# Mutational analysis of a minibinder against an OmpR/PhoB-type domain-containing protein

The target is a bacterial OmpR/PhoB-type domain-containing protein, and the sequence used may represent a single domain. The binding site centres on a largely hydrophobic β-strand, with adjoining loops and a nearby helix. All structures and binding effects described here are computed predictions, and none has been measured.

Target sequence: MSMKDMDYQLHGFMIGKEIHFDIDNGRIYRLPASGTERSFIFGSIFFNGTMLQLFIYLLLHARHKKVTKDELLKNVWEENNLIPSTQRLWQVLNNLNKKLHLLGLPGDFILNMKGSGYIINYVDVTPIYYRISDLSLTSGREKE

Starting binder sequence: MKLTFTYRGITFTAEVEIDDEEGEEVIINEVPKEQIKENDEAAQAKLFLEVLEIARELYKAAQ

Predicted complex (target, then binder):
């Protein structure tokens, strides 16, 4: 079934069975599901600014195909009126991988293919869509 | 920062970092599965989200 004839909006990504990335709120979280571990690990990470935009871009464009350094500098920095820097890109990528590792993802979730580009090094990454008519609710309110 | 607190009779230890430029991290490890008596997945998820919010609020109060 093609989604072209319906009003759908990308909400985020499911990563493995337990990790949810919510684009609109810039939040990734791990909530345990059924598993064999003796103890639970769970957590929440909020991404700010350039790191959020970089992660979104990689999840959209680098799941099945590498993206180049120059592509990232253009689309994440230049298109957002930021000064592009290879050193800054490396810092943000390294920090992004470290944060994802805190939730139990591999340390090379975003893989640098030296001199060739970057790819999402994880097979179980699935986009999640909402139908536009269903976007009437505000989530995350009233947590007490 | 490492925070320890009790919620609904369960003791949690959270590692929390909140930074205006780097974002926010709240991670809870090593909660034995037998301590969580709730079997309904939606109720469990709600409990975990509440715990994450409590840890975040405790961090902010300690600043």
């Amino acid at each position: 079934m093609s989604m072209k004839d319906m009003d759908y909006q990308l909400h985020g990504f499911m990563i493995g069975k337990e990790i949810h990335f919510d684009i609109d709120n810039g939040r990734i979280y791990r909530l345990p599901a059924s598993g064999t571990e003796r103890s639970f690990i769970f957590g929440s990470i909020f991404f700010n600014g350039t790191m959020l935009q970089l992660f979104i871009y990689l999840l959209l464009h680098a799941r099945h195909k590498k993206v180049t350094k120059d592509e990232l500098l253009k689309n994440v920095w230049e298109e957002n009126n930021l000064i592009p820097s290879t050193q800054r890109l490396w810092q943000v990528l390294n920090n992004l991988n470290k944060k994802l590792h805190l939730l139990g993802l591999p340390g090379d979730f975003i893989l640098n293919m030296k001199g060739s580009g970057y790819i999402i090094n994880y097979v179980d990454v699935t986009p999640i869509y909402y139908r536009i008519s269903d976007l009437s609710l505000t989530s995350g309110r009233e947590k007490e | 920062m490492k925070l320890t607190f009790t919620y609904r009779g369960i003791t949690f230890t959270a590692e929390v970092e909140i930074d205006d430029e780097e974002g926010e991290e709240v991670i809870i490890n090593e909660v034995p599965k037998e301590q969580i008596k709730e079997n309904d997945e939606a109720a469990q998820a709600k409990l975990f989200l509440e715990v994450l919010e409590i840890a975040r609020e405790l961090y902010k109060a300690a600043q």

The 63-residue binder pairs its third strand with the target strand running from F40 to F46. Its first helix lies against target L31, P32, F40, F42 and G43. Each trial makes one mutation in the incumbent, the best design so far, and is judged against it.

Trial 1. N29W, in the binder's third strand, leaves the ranking about the same. The asparagine only grazes target F40 and I41, whereas the tryptophan rests against F42 and forms a backbone hydrogen bond with it. The binder shifts, gaining a salt bridge from its E22 to target R88 but losing hydrogen bonds to target F46, N48 and K99. These changes may offset each other, and the starting design remains the incumbent.

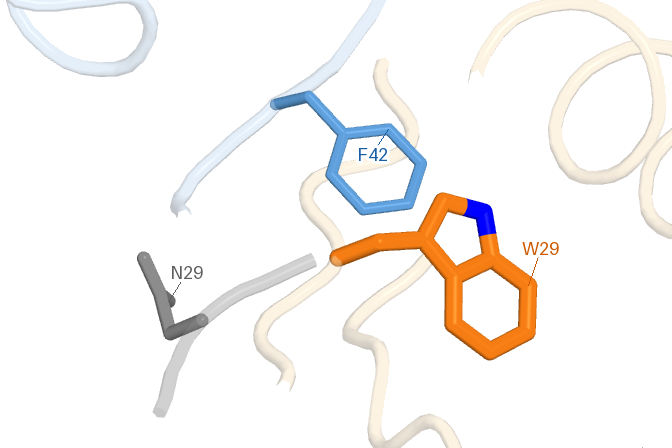
N29W beside target F42, with the old binder laid onto the new pose, the old side chain in gray, the new one in orange and the target in blue. These views use one predicted model apiece and draw its polar contacts as dashes; the description keeps to bonds found in a majority of the models.

Trial 2. V26A, in the same strand, ranks far higher. The valine has a backbone hydrogen bond to target S44, while the alanine only brushes S44, I45 and L102. Binder E24 and E25 gain salt bridges to target K99 and R27, respectively, and the earlier hydrogen bonds from binder D20, E22 and E24 disappear. Since alanine itself contributes little contact, the benefit probably comes from letting the strand settle differently along the target. V26A is carried forward.

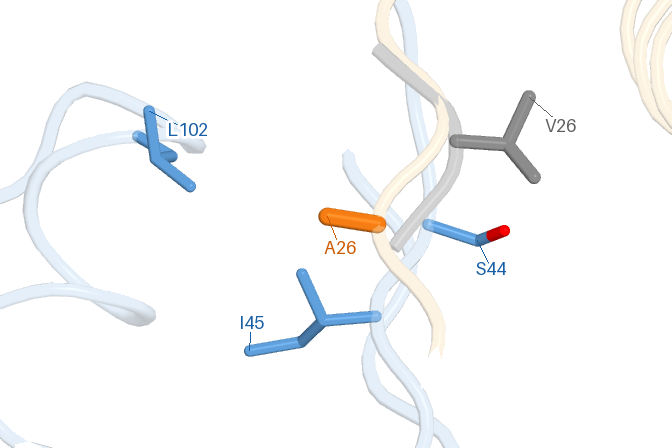
V26A with target S44, I45 and L102.

Trial 3. With F48Y, in the binder's first helix, predicted binding is far weaker. The phenylalanine sits against target F40 and F42, and tyrosine keeps these neighbours while adding P32. Elsewhere, the salt bridges of binder E24 and E25 give way to some of the starting design's contacts. The added hydroxyl may be awkward to accommodate in this nonpolar patch, disturbing the fit further along. The mutation is discarded.

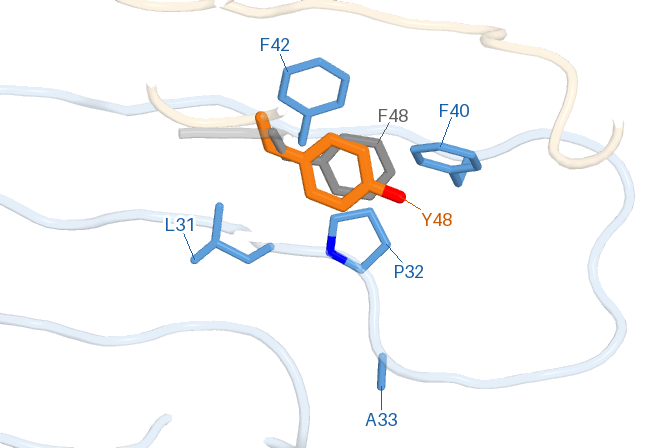
F48Y among target L31, P32, A33, F40 and F42.

Trial 4. V31A, in the binder's third strand, ranks far lower. The valine forms a backbone hydrogen bond with target F40 and also lies against that residue. The variant cannot be placed reliably on the target, so its contacts are unknown. Alanine offers less hydrophobic surface and favors strand structure less, and either could matter here. V31 is retained.

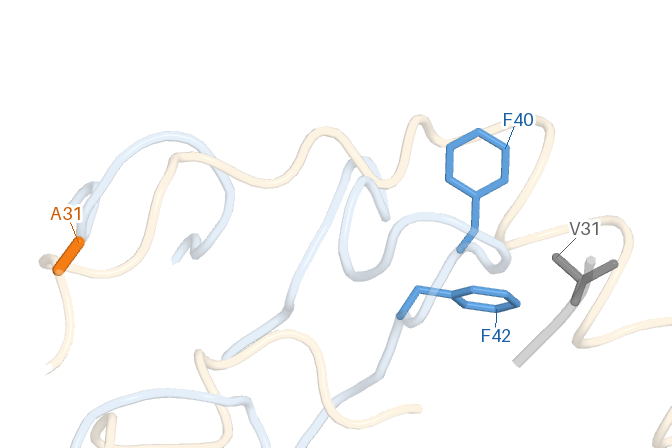
V31A laid onto the earlier design's pose, with target F40 and F42.

Trial 5. The modelled interface deteriorates sharply with I28L, also in the third strand. The isoleucine touches L103 on the target helix, but the leucine variant has no dependable binding geometry. The two side chains match in size and are both hydrophobic, which suggests that the shape or strand preference of β-branched isoleucine matters. The incumbent stands.

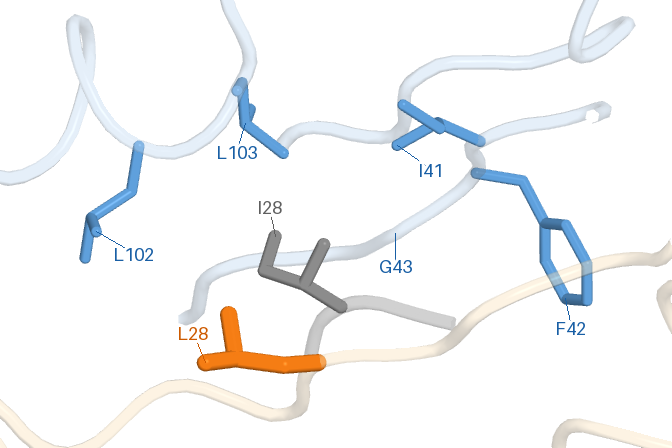
I28L laid onto the earlier design's pose, near target I41, F42, G43, L102 and L103.

Trial 6. N29D makes predicted binding much weaker. In the incumbent, binder N29 lies against target F42 and shares a backbone hydrogen bond with it. With aspartate, the binder's placement becomes uncertain. A negative charge is plausibly costly beside an aromatic, nonpolar surface, and aspartate is also a poor strand former. The mutation is dropped.

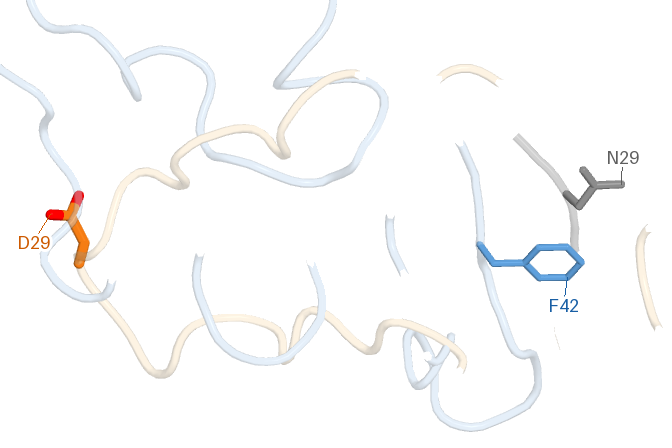
N29D laid onto the earlier design's pose, beside target F42.

Trial 7. F48I, in the binder helix, ranks lower. Isoleucine keeps contact with target F42 and reaches P32, but loses F40. The salt bridge from binder E24 to target K99 also goes. A shorter, branched side chain probably covers the aromatic patch less well than a phenyl ring, and F48 stays.

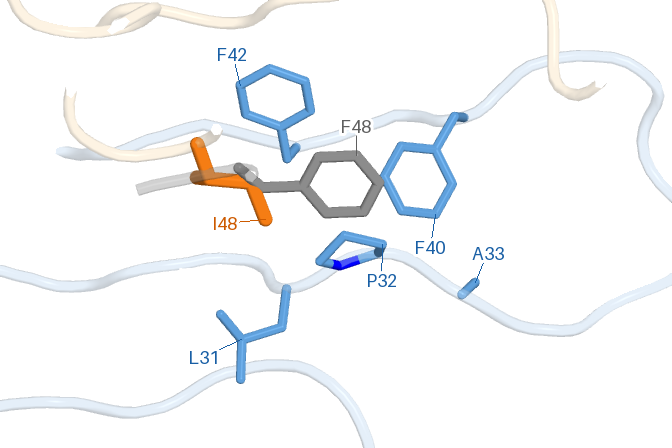
F48I with target L31, P32, A33, F40 and F42.

Trial 8. E30Q, in the binder's third strand, improves the modelled interface. The glutamate contacts target S39 and I41 and hydrogen-bonds to S39, while the glutamine keeps only the I41 contact. Removing a charge beside hydrophobic I41 may help, although the contacts alone do not explain the gain. E30Q joins V26A in the incumbent.

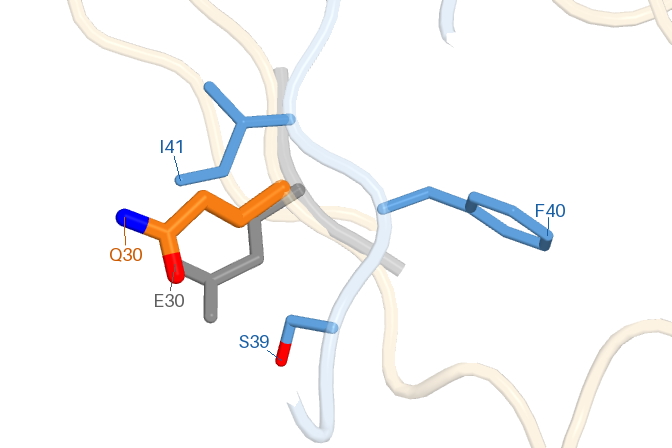
E30Q alongside target S39, F40 and I41.

Trial 9. F48L ranks far lower. In the current incumbent, binder F48 spans target P32, F40 and F42, and leucine reaches only P32 and F42. Leucine is hydrophobic and well suited to a helix, so the result points to a need for the ring's size or flat shape. It is not adopted.

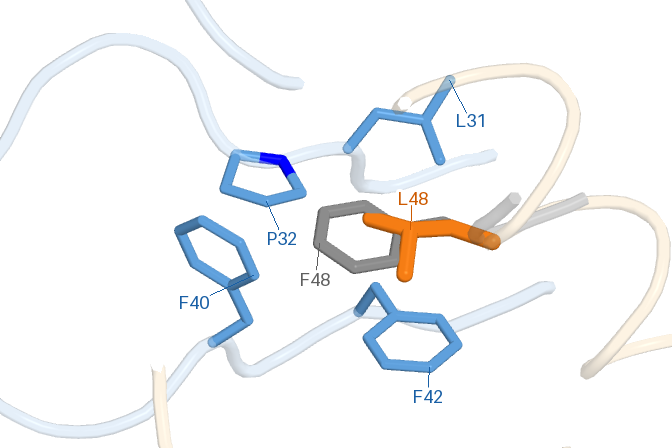
F48L with target L31, P32, F40 and F42.

Trial 10. Predicted binding is far weaker with F48N. Of the phenylalanine's target neighbours, asparagine keeps F42 and loses P32 and F40. The adjacent binder L49 also loses contact with target Y29 and L31. A small polar side chain appears to loosen this part of the helix from the hydrophobic surface, and the incumbent is unchanged.

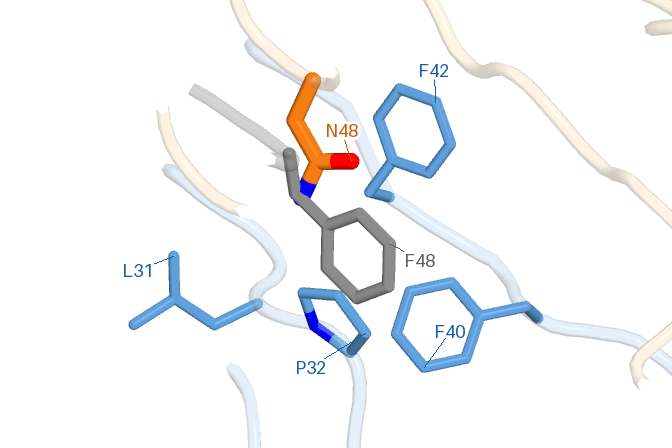
F48N with target L31, P32, F40 and F42.

Trial 11. G23A, early in the binder's third strand, ranks far lower. The glycine makes only glancing contact with target F46, F47 and N48, and the alanine variant yields no trustworthy model of the complex. Such light contact does not explain the loss. Glycine may permit a backbone conformation or a close approach that even a methyl group hinders. G23 is kept.

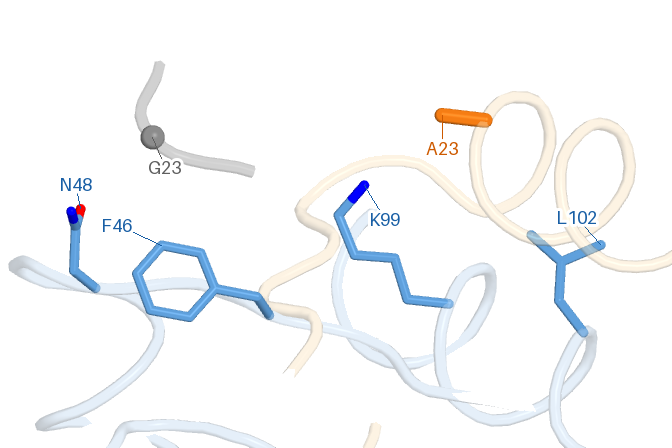
G23A laid onto the earlier design's pose, with target F46, N48, K99 and L102.

Trial 12. With L52R, in the binder's first helix, the modelled interface deteriorates greatly. The leucine covers target F42 and G43. Arginine instead hydrogen-bonds to target S44 and brings its positive charge close to target R27, while binder L49 loses target Y29 and L31. Lost hydrophobic packing and charge repulsion probably outweigh the new bond and the contacts gained by binder E15 and I28. The mutation is rejected.

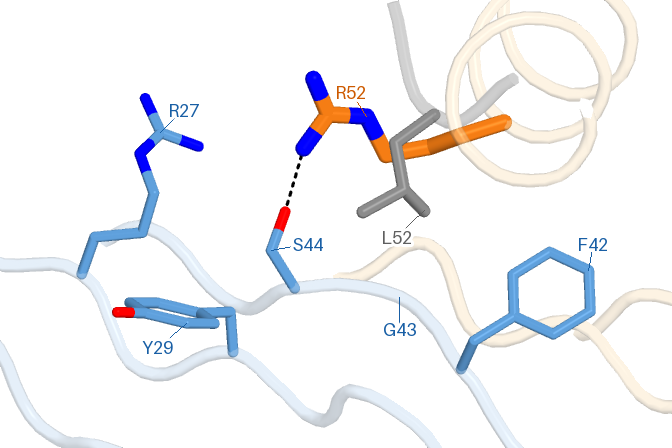
L52R among target R27, Y29, F42, G43 and S44.

Trial 13. G23Q gives much weaker predicted binding. The incumbent's glycine skims target F46, F47 and N48, whereas the glutamine variant cannot be positioned with confidence. A small nonpolar replacement and a longer polar one have now fared alike, suggesting that this position is best left without a side chain. The incumbent remains.

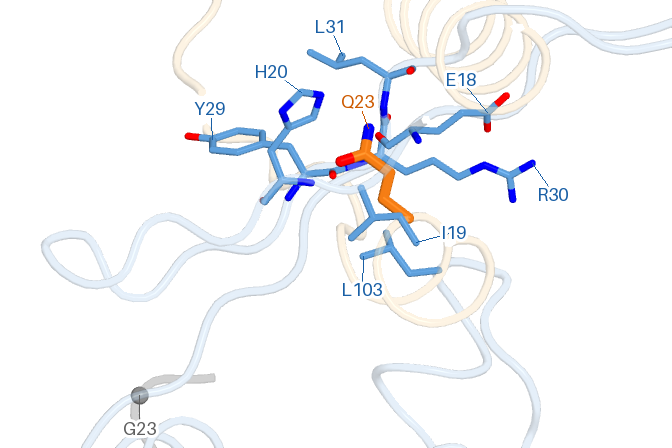
G23Q laid onto the earlier design's pose, with target E18, I19, H20, Y29, R30, L31 and L103.

Trial 14. E24K, a charge reversal in the binder's third strand, ranks far lower. The glutamate lies against target K99 and forms a salt bridge with it, while the lysine touches target N48 and M51 instead. These contacts apparently do not replace the attraction between opposite charges, and E24 is retained.

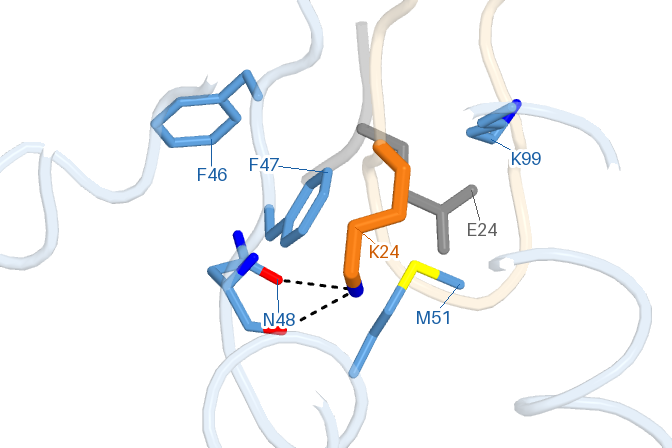
E24K with target F46, F47, N48, M51 and K99.

Trial 15. At the next binder position, E25L weakens predicted binding. Leucine preserves the backbone hydrogen bond and packing with target F46 but cannot form the glutamate's salt bridge to target R27. The bridge from binder E24 to target K99 is lost too. A new salt bridge from binder E17 to target K98 and a hydrogen bond from binder D19 to target N95 do not appear to compensate. E25 stays.

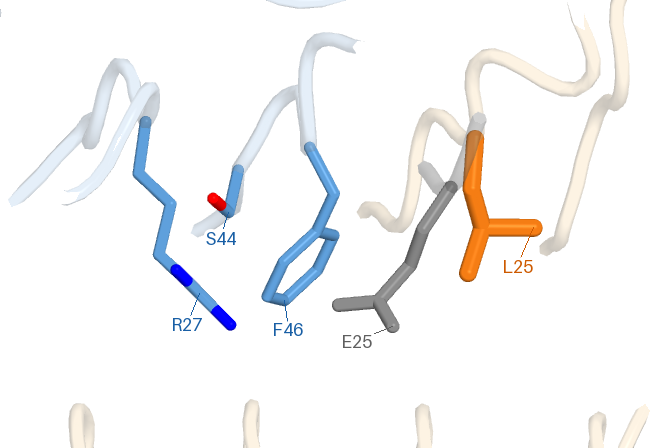
E25L beside target R27, S44 and F46.

Trial 16. N29A, in the binder's third strand, ranks higher. Alanine keeps the asparagine's backbone hydrogen bond and packing with target F42, and binder E41 gains contact with target A33. The local contacts do not distinguish the two residues, but a small nonpolar group may sit beside F42 more easily than an amide, consistent with the poor result for aspartate. N29A is added to the incumbent.

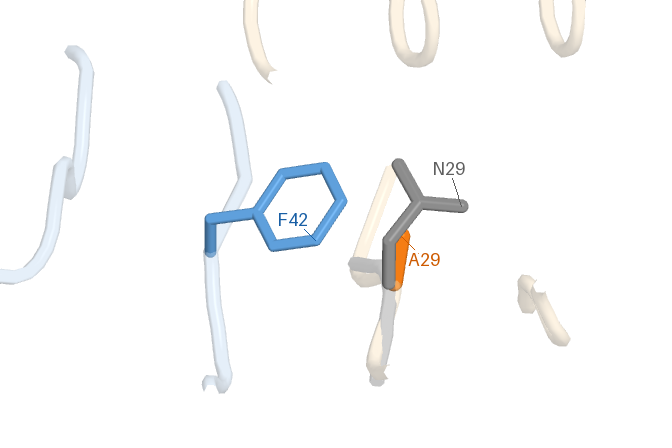
N29A beside target F42.

Trial 17. Q30E, which restores the binder's original glutamate, leaves predicted binding essentially unchanged. Both residues touch target I41, and glutamate recovers the contact and hydrogen bond with S39. The advantage of glutamine in trial 8 may therefore depend on the neighbouring residue 29, or be less secure than it seemed. The incumbent keeps Q30.

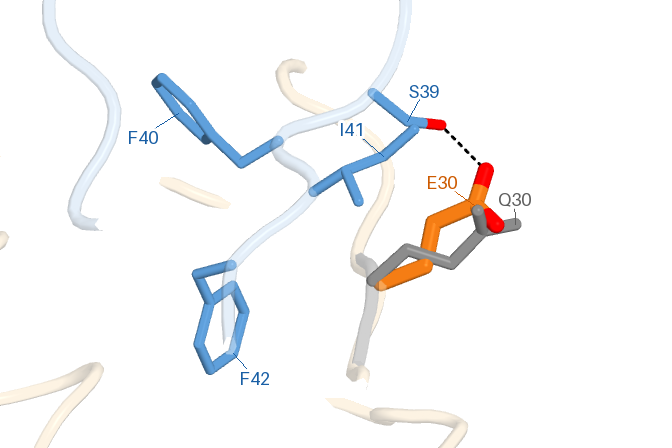
Q30E with target S39, F40, I41 and F42.

Trial 18. F48Y, now made in a binder carrying E30Q and N29A, ranks lower. Tyrosine keeps target P32 and F42 but trades F40 for L31, and binder K33 loses its hydrogen bond and packing with target E37. The penalty is smaller than in trial 3 and the lost contacts differ, yet both results suggest that the hydroxyl suits this patch poorly. F48 is retained.

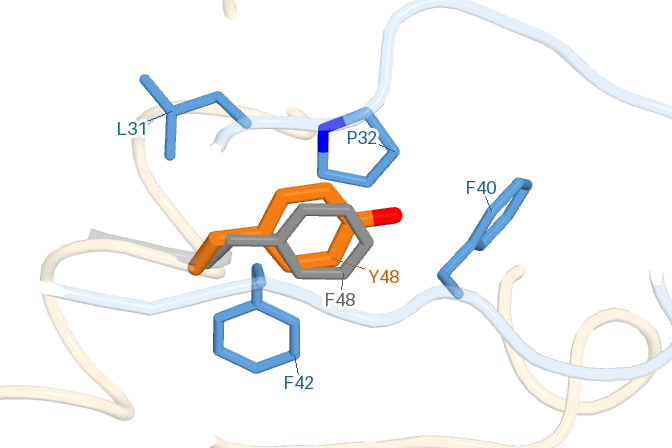
F48Y with target L31, P32, F40 and F42.

The best design overall is that of trial 16, carrying V26A, N29A and E30Q. It ranks far higher than the starting design, and its interface is predicted with confidence.

Final binder sequence: MKLTFTYRGITFTAEVEIDDEEGEEAIIAQVPKEQIKENDEAAQAKLFLEVLEIARELYKAAQ

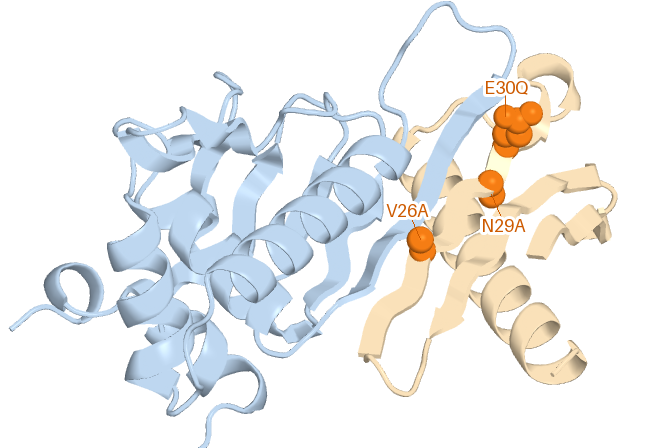
The final complex, with the target in pale blue, the binder in pale orange and the side chains changed by V26A, N29A and E30Q as orange spheres.

Against this target, the predictions favor a binder strand that pairs backbone to backbone with the target strand, here through binder E25, I27, A29 and V31 with target F46, S44, F42 and F40, respectively. Binder K33 extends the pairing to target R38. Along the binder strand, they favor glycine at 23, alanine at 26 and 29, and β-branched hydrophobic residues at 28 and 31. Position 30 accepts glutamine or glutamate in the final design. Glutamates at 24 and 25 are preferred opposite target K99 and R27.

On the binder helix, the predictions favor phenylalanine at 48, spanning target P32, F40 and F42, and leucine at 52, covering target F42 and G43. They argue against a smaller or more polar residue at binder position 48, a positive charge at 24 or 52, a negative charge at 29, and loss of the acid at 25. Even a small change, such as adding a methyl group at 23, moving the branch at 28 or trimming the side chain at 31, is predicted to weaken binding greatly.